# Designing a nanobody against ThiS

ThiS is a small bacterial sulfur-carrier protein of thiamine biosynthesis.

Target sequence: MNLKINGNQIEVPASVKTVAELLTHLELDNRIVVVERNKDILQKDDHTDTSVFDGDQIEIVTFVGGG

The binder is a nanobody whose three variable loops are called CDR1, CDR2 and CDR3.

Starting sequence: QVQLVESGGGLVQAGGSLRLSCAASGRTFSILLDGWFRQAQGKEREFVATIRAYYGETYYTNSVKGRFTISRDDATNTVYLQMNSLKPEDTAIYYCAAATLERDEEDGTTTIEKYWGQGTQVTVSS

Structure prediction before any mutation:
């Protein structure tokens, strides 16, 4: 499926179902992030219960992408 | 534009404490995250702590857990790092950071902006 992540069209595996799984796919699962999905800012507790769908707009705010 | 100014660094003996402050100034922005990073001489900059603005969620690197506390005054956009039980290995330049999410109201385009302070030296002597 295709997502718009931080302004970029990104193809992710169809096995990614939730925001928590998306963060794992992006190697951000152990980072401090604020996620906005379709203009809704998510609490950390919501990541496992929030689904992602083809065409969703995702903004990931973090200090550390790998460092 | 946001400017970040750190203060509170200095020289302290091992086992001592310091409190760092970082004041944000500039035009009105929604800060989503504040953080502290440090860089020892000859090493890469490393993450220390972060706090989510207004909600207060915090996260620390393992080497500082139980010794350092990040806090934030949401009314003044000032973030603090209380450093207790300091060790010589904590010697570094400490940088504060802030991350914002900015939205173009006309087309919904979003920009993530990150701001860094100039750094404040913390030196812990044995």
């Amino acid at each position: 499926m295709n997502l718009k992540i931080n302004g970029n069209q990104i193809e992710v595996p169809a096995s990614v179902k939730t925001v928590a799984e998306l963060l794992t796919h992006l190697e951000l699962d152990n980072r401090i992030v604020v996620v906005e999905r379709n203009k809704d800012i998510l609490q950390k507790d919501d990541h496992t219960d929030t689904s992602v769908f083809d065409g969703d707009q995702i903004e990931i705010v973090t200090f550390v992408g790998g460092g | 534009q946001v400017q970040l100014v750190e203060s509170g660094g200095g020289l302290v003996q091992a086992g001592g404490s310091l409190r760092l402050s970082c004041a944000a100034s500039g035009r009105t922005f929604s800060i989503l995250l504040d953080g502290w990073f440090r860089q020892a001489q000859g090493k890469e900059r490393e993450f220390v702590a972060t706090i989510r603005a207004y909600y207060g969620e915090t996260y620390y690197t393992n080497s500082v857990k139980g010794r350092f506390t990040i806090s934030r005054d949401d009314a003044t956009n000032t973030v603090y790092l209380q450093m207790n039980s300091l060790k010589p290995e904590d010697t570094a330049i400490y940088y504060c950071a802030a991350a914002t999410l900015e939205r173009d109201e006309e087309d919904g385009t979003t920009t993530i902006e990150k701001y860094w302070g100039q750094g404040t030296q913390v030196t812990v002597s044995s």

The site covers strands bearing Val34, Glu36, Glu59 and Val61, the stretch from Lys39 to Asp45, and the tail around Phe63. Numbering is sequential along each chain, with no antibody scheme.

Every structure and every change in binding here is a computational prediction, unconfirmed by experiment. Each step is compared with the reference, the best design up to that point. Edited residues are the binder's, and the residues they touch are the target's.

## The strands and Phe63

What happens with tyrosine in place of Leu33 and lysine in place of Arg103? Leu33 rests on Val34, Val61 and Phe63, while Arg103 forms a salt bridge with Glu36 and touches Lys39. Predicted affinity decreases. The variant has no reliable modelled position on the target, and either edit could be responsible.

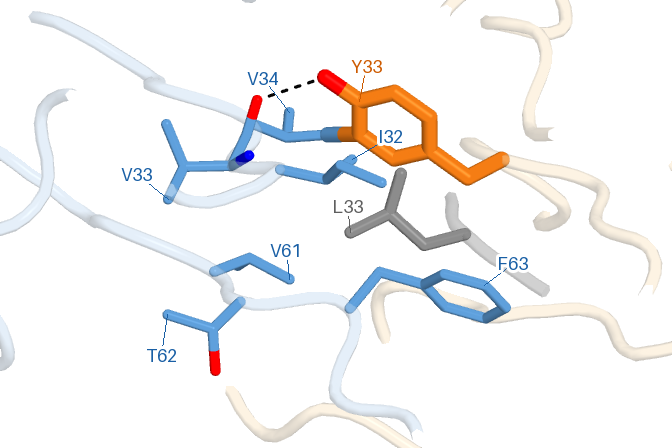
Tyrosine in place of Leu33 near Val34, Val61 and Phe63, with the old side chain gray, the new one orange and target residues blue. Each close-up shows one of several predicted models, with close polar atoms joined by dashes; the discussion ignores those that don't recur across predictions.

How does the binder fare with lysine in place of Gly35 and phenylalanine in place of Leu101? Gly35 grazes Phe63, and Leu101 lies against Glu36, Glu59 and Val61. The pair is predicted to diminish binding. Again the placement is uncertain; either larger side chain might crowd the interface.

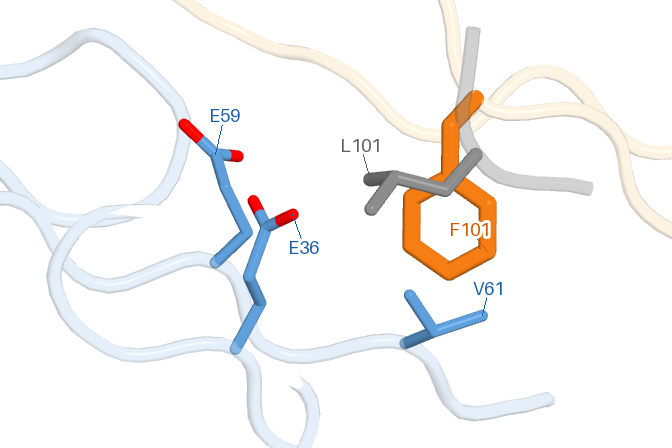
Phenylalanine in place of Leu101, overlaid on the earlier design's pose, with Glu36, Glu59 and Val61.

What does valine in place of Ile112 do? This CDR3 isoleucine leans on Val61. Predicted affinity is about the same, and the reference stands. Valine keeps the contact, suggesting that the extra carbon matters little.

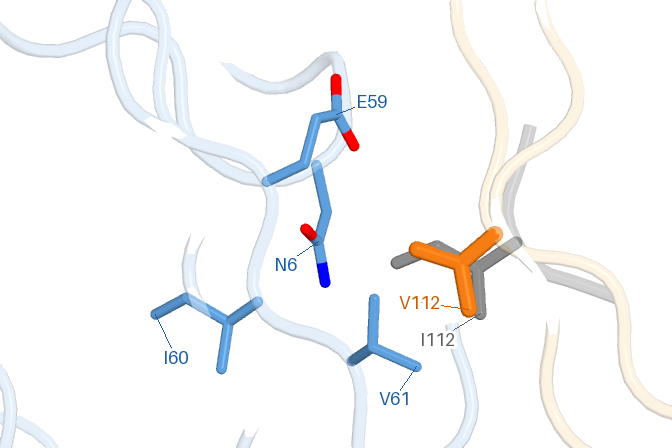
Valine in place of Ile112, with Asn6, Glu59, Ile60 and Val61.

What about isoleucine in place of Asp34? The binder's aspartate only brushes Phe63. Predicted affinity increases, and this becomes the reference. Isoleucine touches Phe63 just as lightly, so the contacts do not explain the gain.

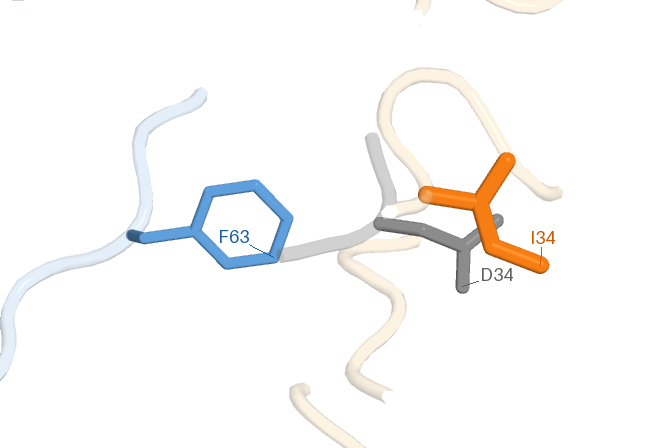
Isoleucine in place of Asp34, beside Phe63.

## The rim around Leu42 and the CDR3 contacts

What follows from isoleucine in place of Arg52 and proline in place of Thr110? Arg52 touches Val34 and hydrogen-bonds to the backbone of Val33 and Leu42; Thr110 hydrogen-bonds to Glu59. The modelled interaction gets stronger, and both edits are kept. The new residues still touch Val34 and Glu59 respectively, without those hydrogen bonds. Nonpolar contact may suffice here, though neither edit can be credited alone.

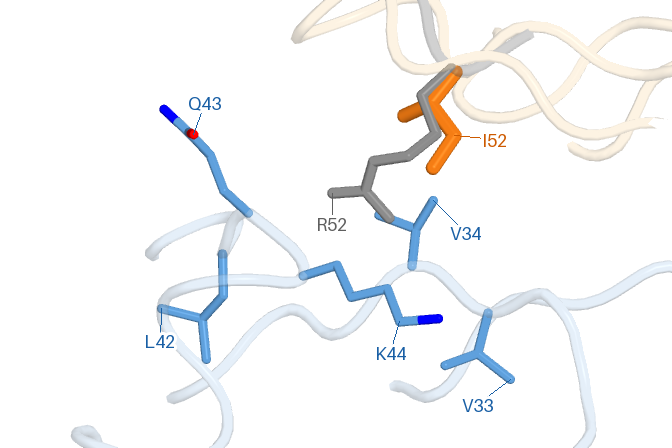
Isoleucine in place of Arg52, with Val33, Val34 and Leu42 to Lys44.

How do glutamine in place of Tyr55 and asparagine in place of Arg103 compare? Tyr55 covers Ile41, Leu42 and Gln43 and bonds to the Ile41 backbone; Arg103 pairs with Glu36 but sits near the similarly charged Lys39. Predicted affinity hardly moves, and neither edit is kept. Glutamine retains only Gln43, while asparagine hydrogen-bonds to Glu36 and Lys39. Losses and gains may cancel.

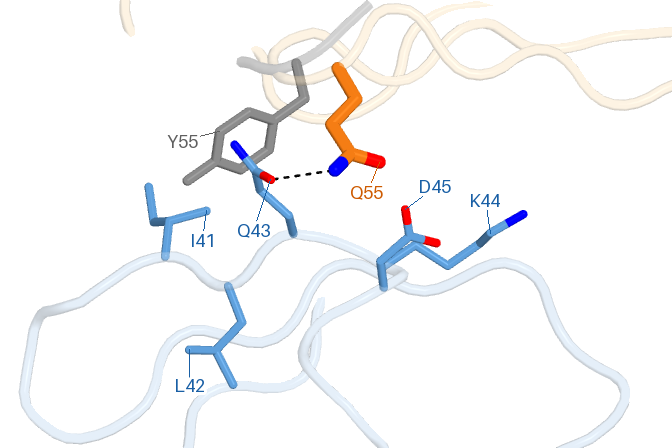
Glutamine in place of Tyr55, along Ile41 to Asp45.

What comes of leucine in place of Tyr54 and threonine in place of Ile112? The old residues contact Ile41 and Val61, respectively. Predicted affinity is lower. Leucine still reaches Ile41, but threonine scarcely meets Val61. Since the similarly sized valine was tolerated at 112, threonine's polarity is a suspect, although losing the tyrosine could also matter.

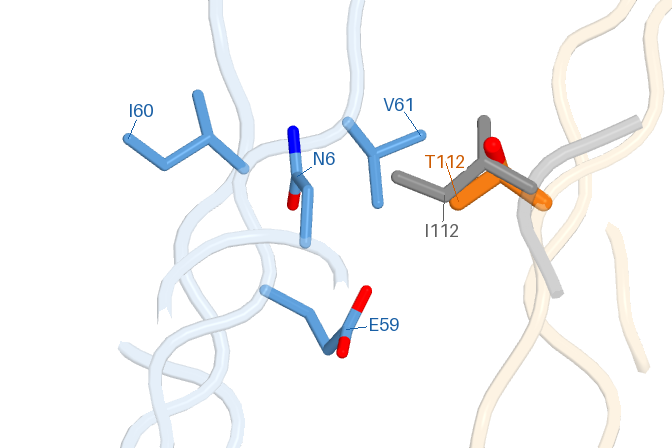
Threonine in place of Ile112, with Asn6, Glu59, Ile60 and Val61.

Does valine in place of Lys114 make a difference? The lysine lies against Val64. The modelled interaction is essentially unchanged, so lysine stays. Valine touches Phe63 instead, apparently trading one nonpolar contact for another.

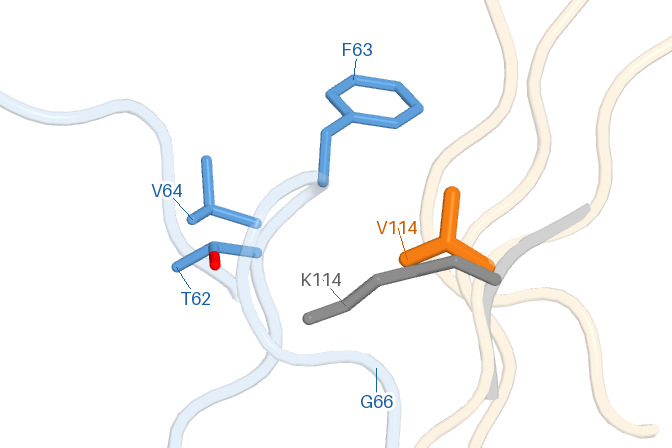
Valine in place of Lys114, with Thr62, Phe63, Val64 and Gly66.

And aspartate in place of Glu57? This CDR2 glutamate skims Gln43 and Lys44. Predicted affinity holds level, and the edit is dropped. The shorter aspartate makes no lasting contact, which suggests the original touch contributes little.

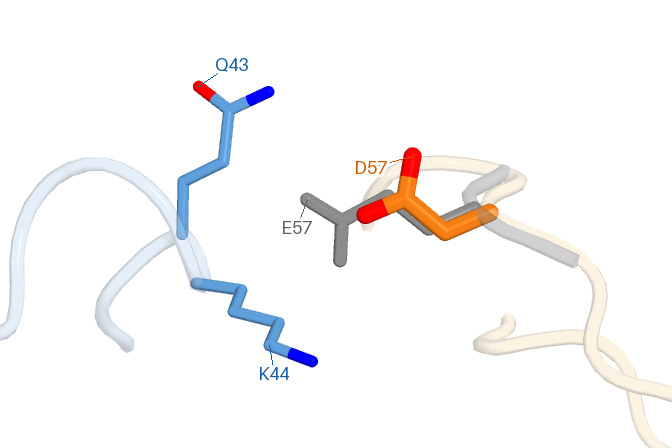
Aspartate in place of Glu57, near Gln43 and Lys44.

## The surface around Val61

What is the effect of alanine in place of Leu101? In the reference, this leucine sits against Glu36 and Glu59. Predicted affinity decreases sharply. The variant cannot be placed on the target with confidence. Leucine probably fills a space between the glutamate side chains that a methyl group cannot.

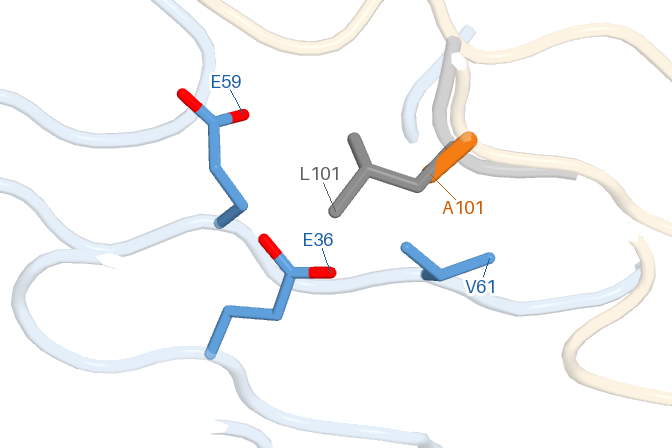
Alanine in place of Leu101, with Glu36, Glu59 and Val61.

What happens with phenylalanine in place of both Leu32 and Ala98? Leu32 contacts Val34 and Val61, and Ala98 just reaches Phe63. The modelled interaction gets weaker. The ring at 32 adds Ile41, while the ring at 98 stays marginal. The binder's Leu101 loses Glu36 and its Thr50 loses Phe63, so the added bulk may disturb the fit.

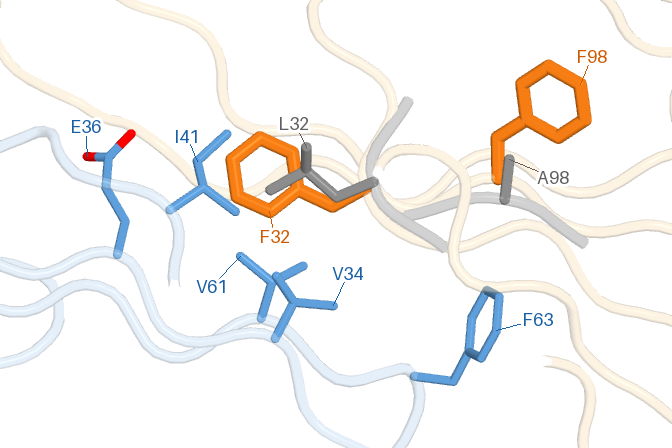
Phenylalanine in place of Leu32 and Ala98, with Val34, Glu36, Ile41, Val61 and Phe63.

How about methionine in place of Leu32 and glycine in place of Ala97? Leu32 meets the same two valines, and Ala97 rests on Phe63. Predicted affinity is similar, leaving the reference as it is. Methionine extends to Ile41 while glycine nearly loses Phe63, possibly an even exchange.

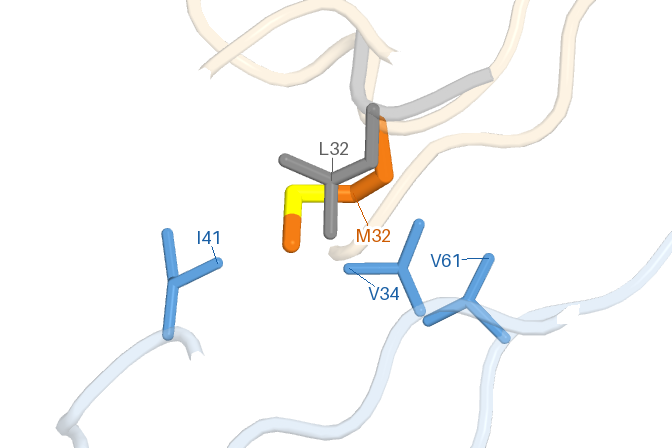
Methionine in place of Leu32, with Val34, Ile41 and Val61.

What does glutamate in place of Pro110 bring? The proline sits against Glu59. Predicted binding stays much the same, and proline remains. Glutamate forms a salt bridge with Lys39 but also approaches Glu36 and Glu59, so repulsion may offset the attraction.

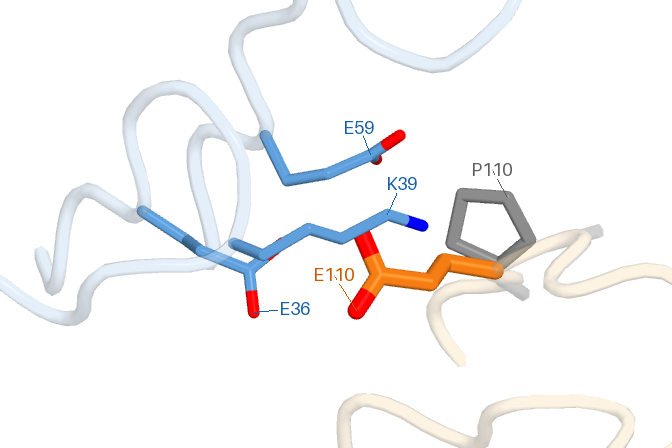
Glutamate in place of Pro110, among Glu36, Lys39 and Glu59.

## The tail and the flanks of the site

What about glutamate in place of Lys114? Lysine's one partner is Val64. The edit is predicted to boost binding and joins the reference. Glutamate touches Phe63 and Val64 and hydrogen-bonds to the Val64 backbone, while the binder's Phe37 reaches Gly66. A carboxylate can accept a bond from a backbone amide, which neither lysine nor valine side chains can do, and this may steady the tail.

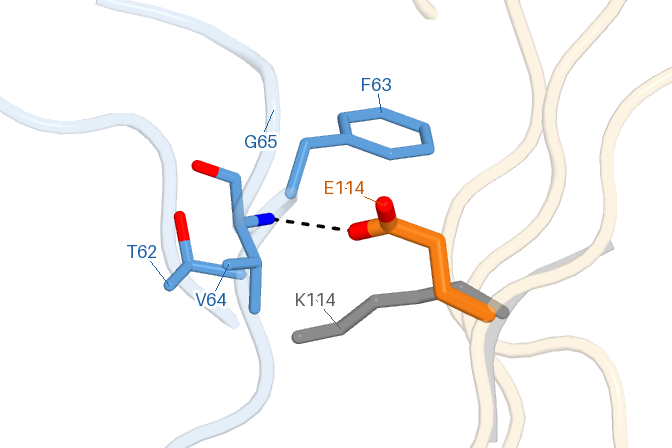
Glutamate in place of Lys114, along Thr62 to Gly65.

Where do valine in place of Ile52 and phenylalanine in place of Tyr55 lead? Ile52 touches Val34, and Tyr55 now touches Leu42 and Gln43. Predicted affinity is higher, and both edits carry forward. Valine keeps Val34, while phenylalanine covers Ile41 as well as the earlier pair. The two slightly smaller residues may settle more closely together on the target.

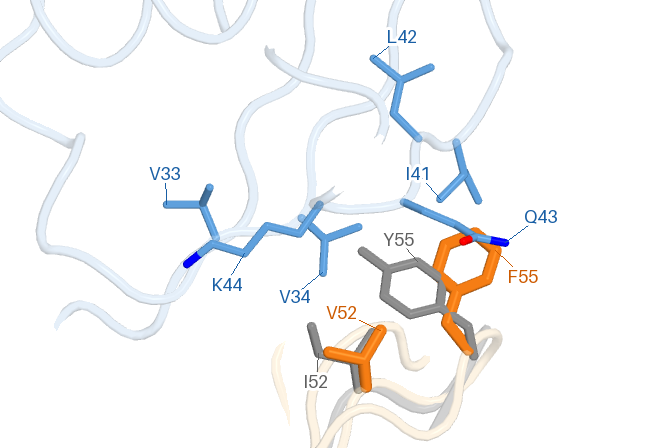
Phenylalanine in place of Tyr55 and valine in place of Ile52, with Val33, Val34 and Ile41 to Lys44.

What results from asparagine in place of Pro110? Proline still lies against Glu59. Predicted affinity decreases. Asparagine keeps that contact and adds a hydrogen bond, so the contacts offer no explanation. Lost loop rigidity cannot be the whole story either, because glutamate was tolerated here.

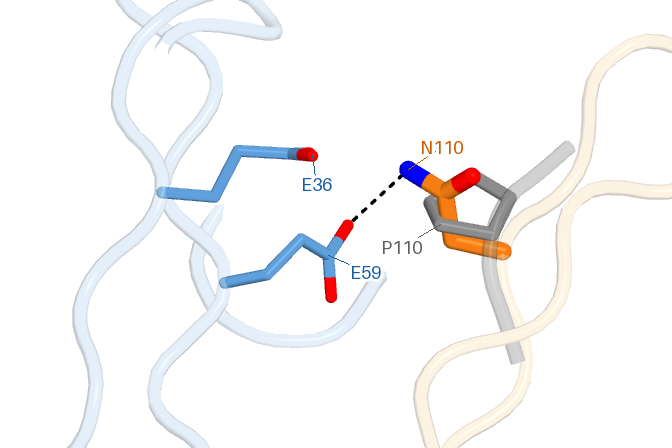
Asparagine in place of Pro110, near Glu36 and Glu59.

How does the design respond to threonine in place of Leu32 and aspartate in place of Glu114? Leu32 spans Val34 and Val61; Glu114 touches Phe63 and bonds to the backbone of Val64 and Gly65. The modelled interaction gets weaker. Both replacements keep these contacts, though the binder's Leu101 shifts from Glu36 toward Val61. Shorter side chains may fit less well, but their effects cannot be separated.

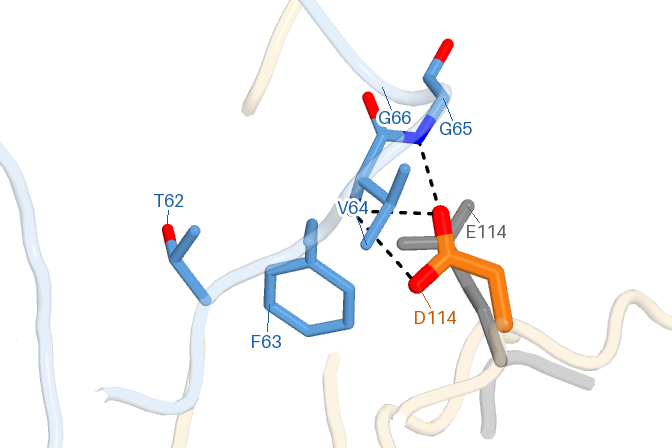
Aspartate in place of Glu114, along Thr62 to Gly66.

## The region around Glu36

What does arginine in place of Leu32 do? Leucine's partners remain Val34 and Val61. Predicted affinity increases, making this the reference. Arginine keeps both valines and adds a salt bridge with Glu36, while the binder's Arg103 gains one with Glu59. Its long stem probably does leucine's job while its tip supplies a charge that phenylalanine, methionine and threonine lack.

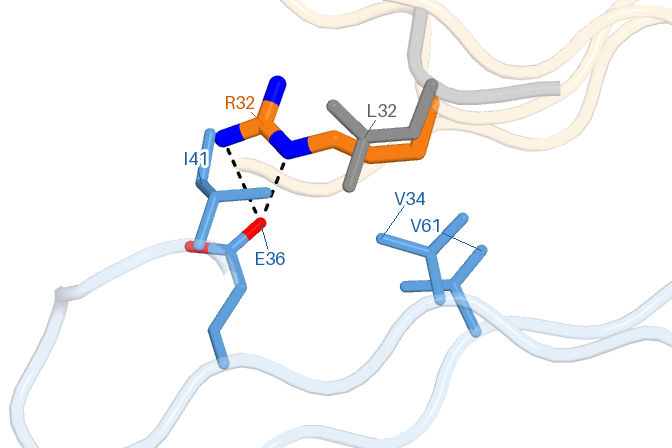
Arginine in place of Leu32, with Val34, Glu36, Ile41 and Val61.

What comes of methionine in place of Phe55 and glutamine in place of Leu101? Phe55 covers Ile41 through Gln43, and Leu101 touches Glu36, Glu59 and Val61. Predicted affinity is much lower. Methionine loses Leu42, glutamine retains only Val61, and the binder's Arg103 parts from Glu36. The earlier alanine result points toward position 101, though methionine may contribute.

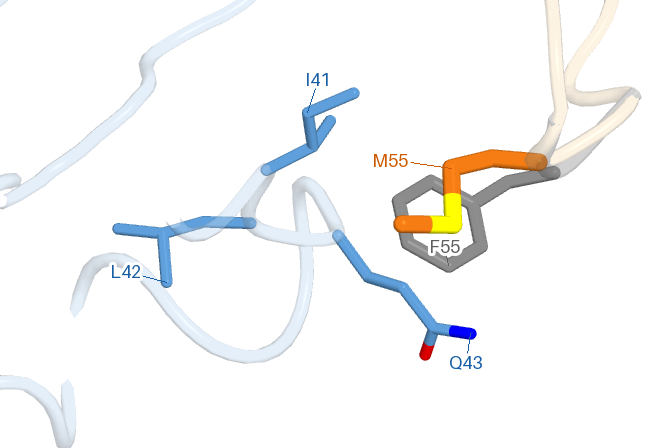
Methionine in place of Phe55, with Ile41, Leu42 and Gln43.

## What ThiS wants from a binder

The best design overall carries Arg32, Ile34, Val52, Phe55, Pro110 and Glu114. Its predicted affinity is far higher than the starting design's, and its interface is modelled with confidence.

Final sequence: QVQLVESGGGLVQAGGSLRLSCAASGRTFSIRLIGWFRQAQGKEREFVATIVAYFGETYYTNSVKGRFTISRDDATNTVYLQMNSLKPEDTAIYYCAAATLERDEEDGTPTIEEYWGQGTQVTVSS

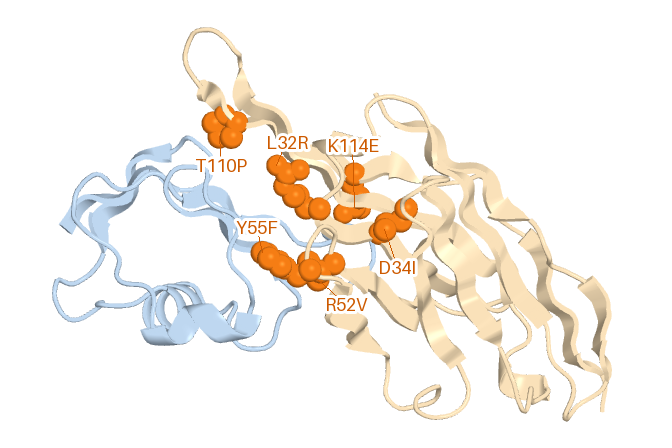
The final complex, with the target pale blue, the binder pale orange and side chains that differ from the start as orange spheres.

The predictions favor nonpolar cover for the target's Val34, Val61 and Phe63, supplied by binder residues such as Leu33, Val52, Ala97, Leu101 and Ile112. Leu101 looks especially important, since every variant replacing it has lower predicted affinity. Position 112 accepts isoleucine or valine, and the binder's position 34 prefers isoleucine to aspartate.

Around this center, the models favor arginine at 32, reaching across the target's valines to Glu36, and glutamate at 114, bonding to the tail's backbone. The binder's Arg103 pairs with both target glutamates. Phenylalanine at 55 suits the target's Ile41 to Gln43, and proline at 110 suits Glu59, although each arrived with a second edit.

The predictions argue against shrinking Leu101 or putting asparagine at 110. Less firmly, because the edits were paired, they discourage extra bulk near the target's Phe63 and polar residues at 101 or 112. An added hydrogen bond or salt bridge does not by itself ensure higher predicted affinity.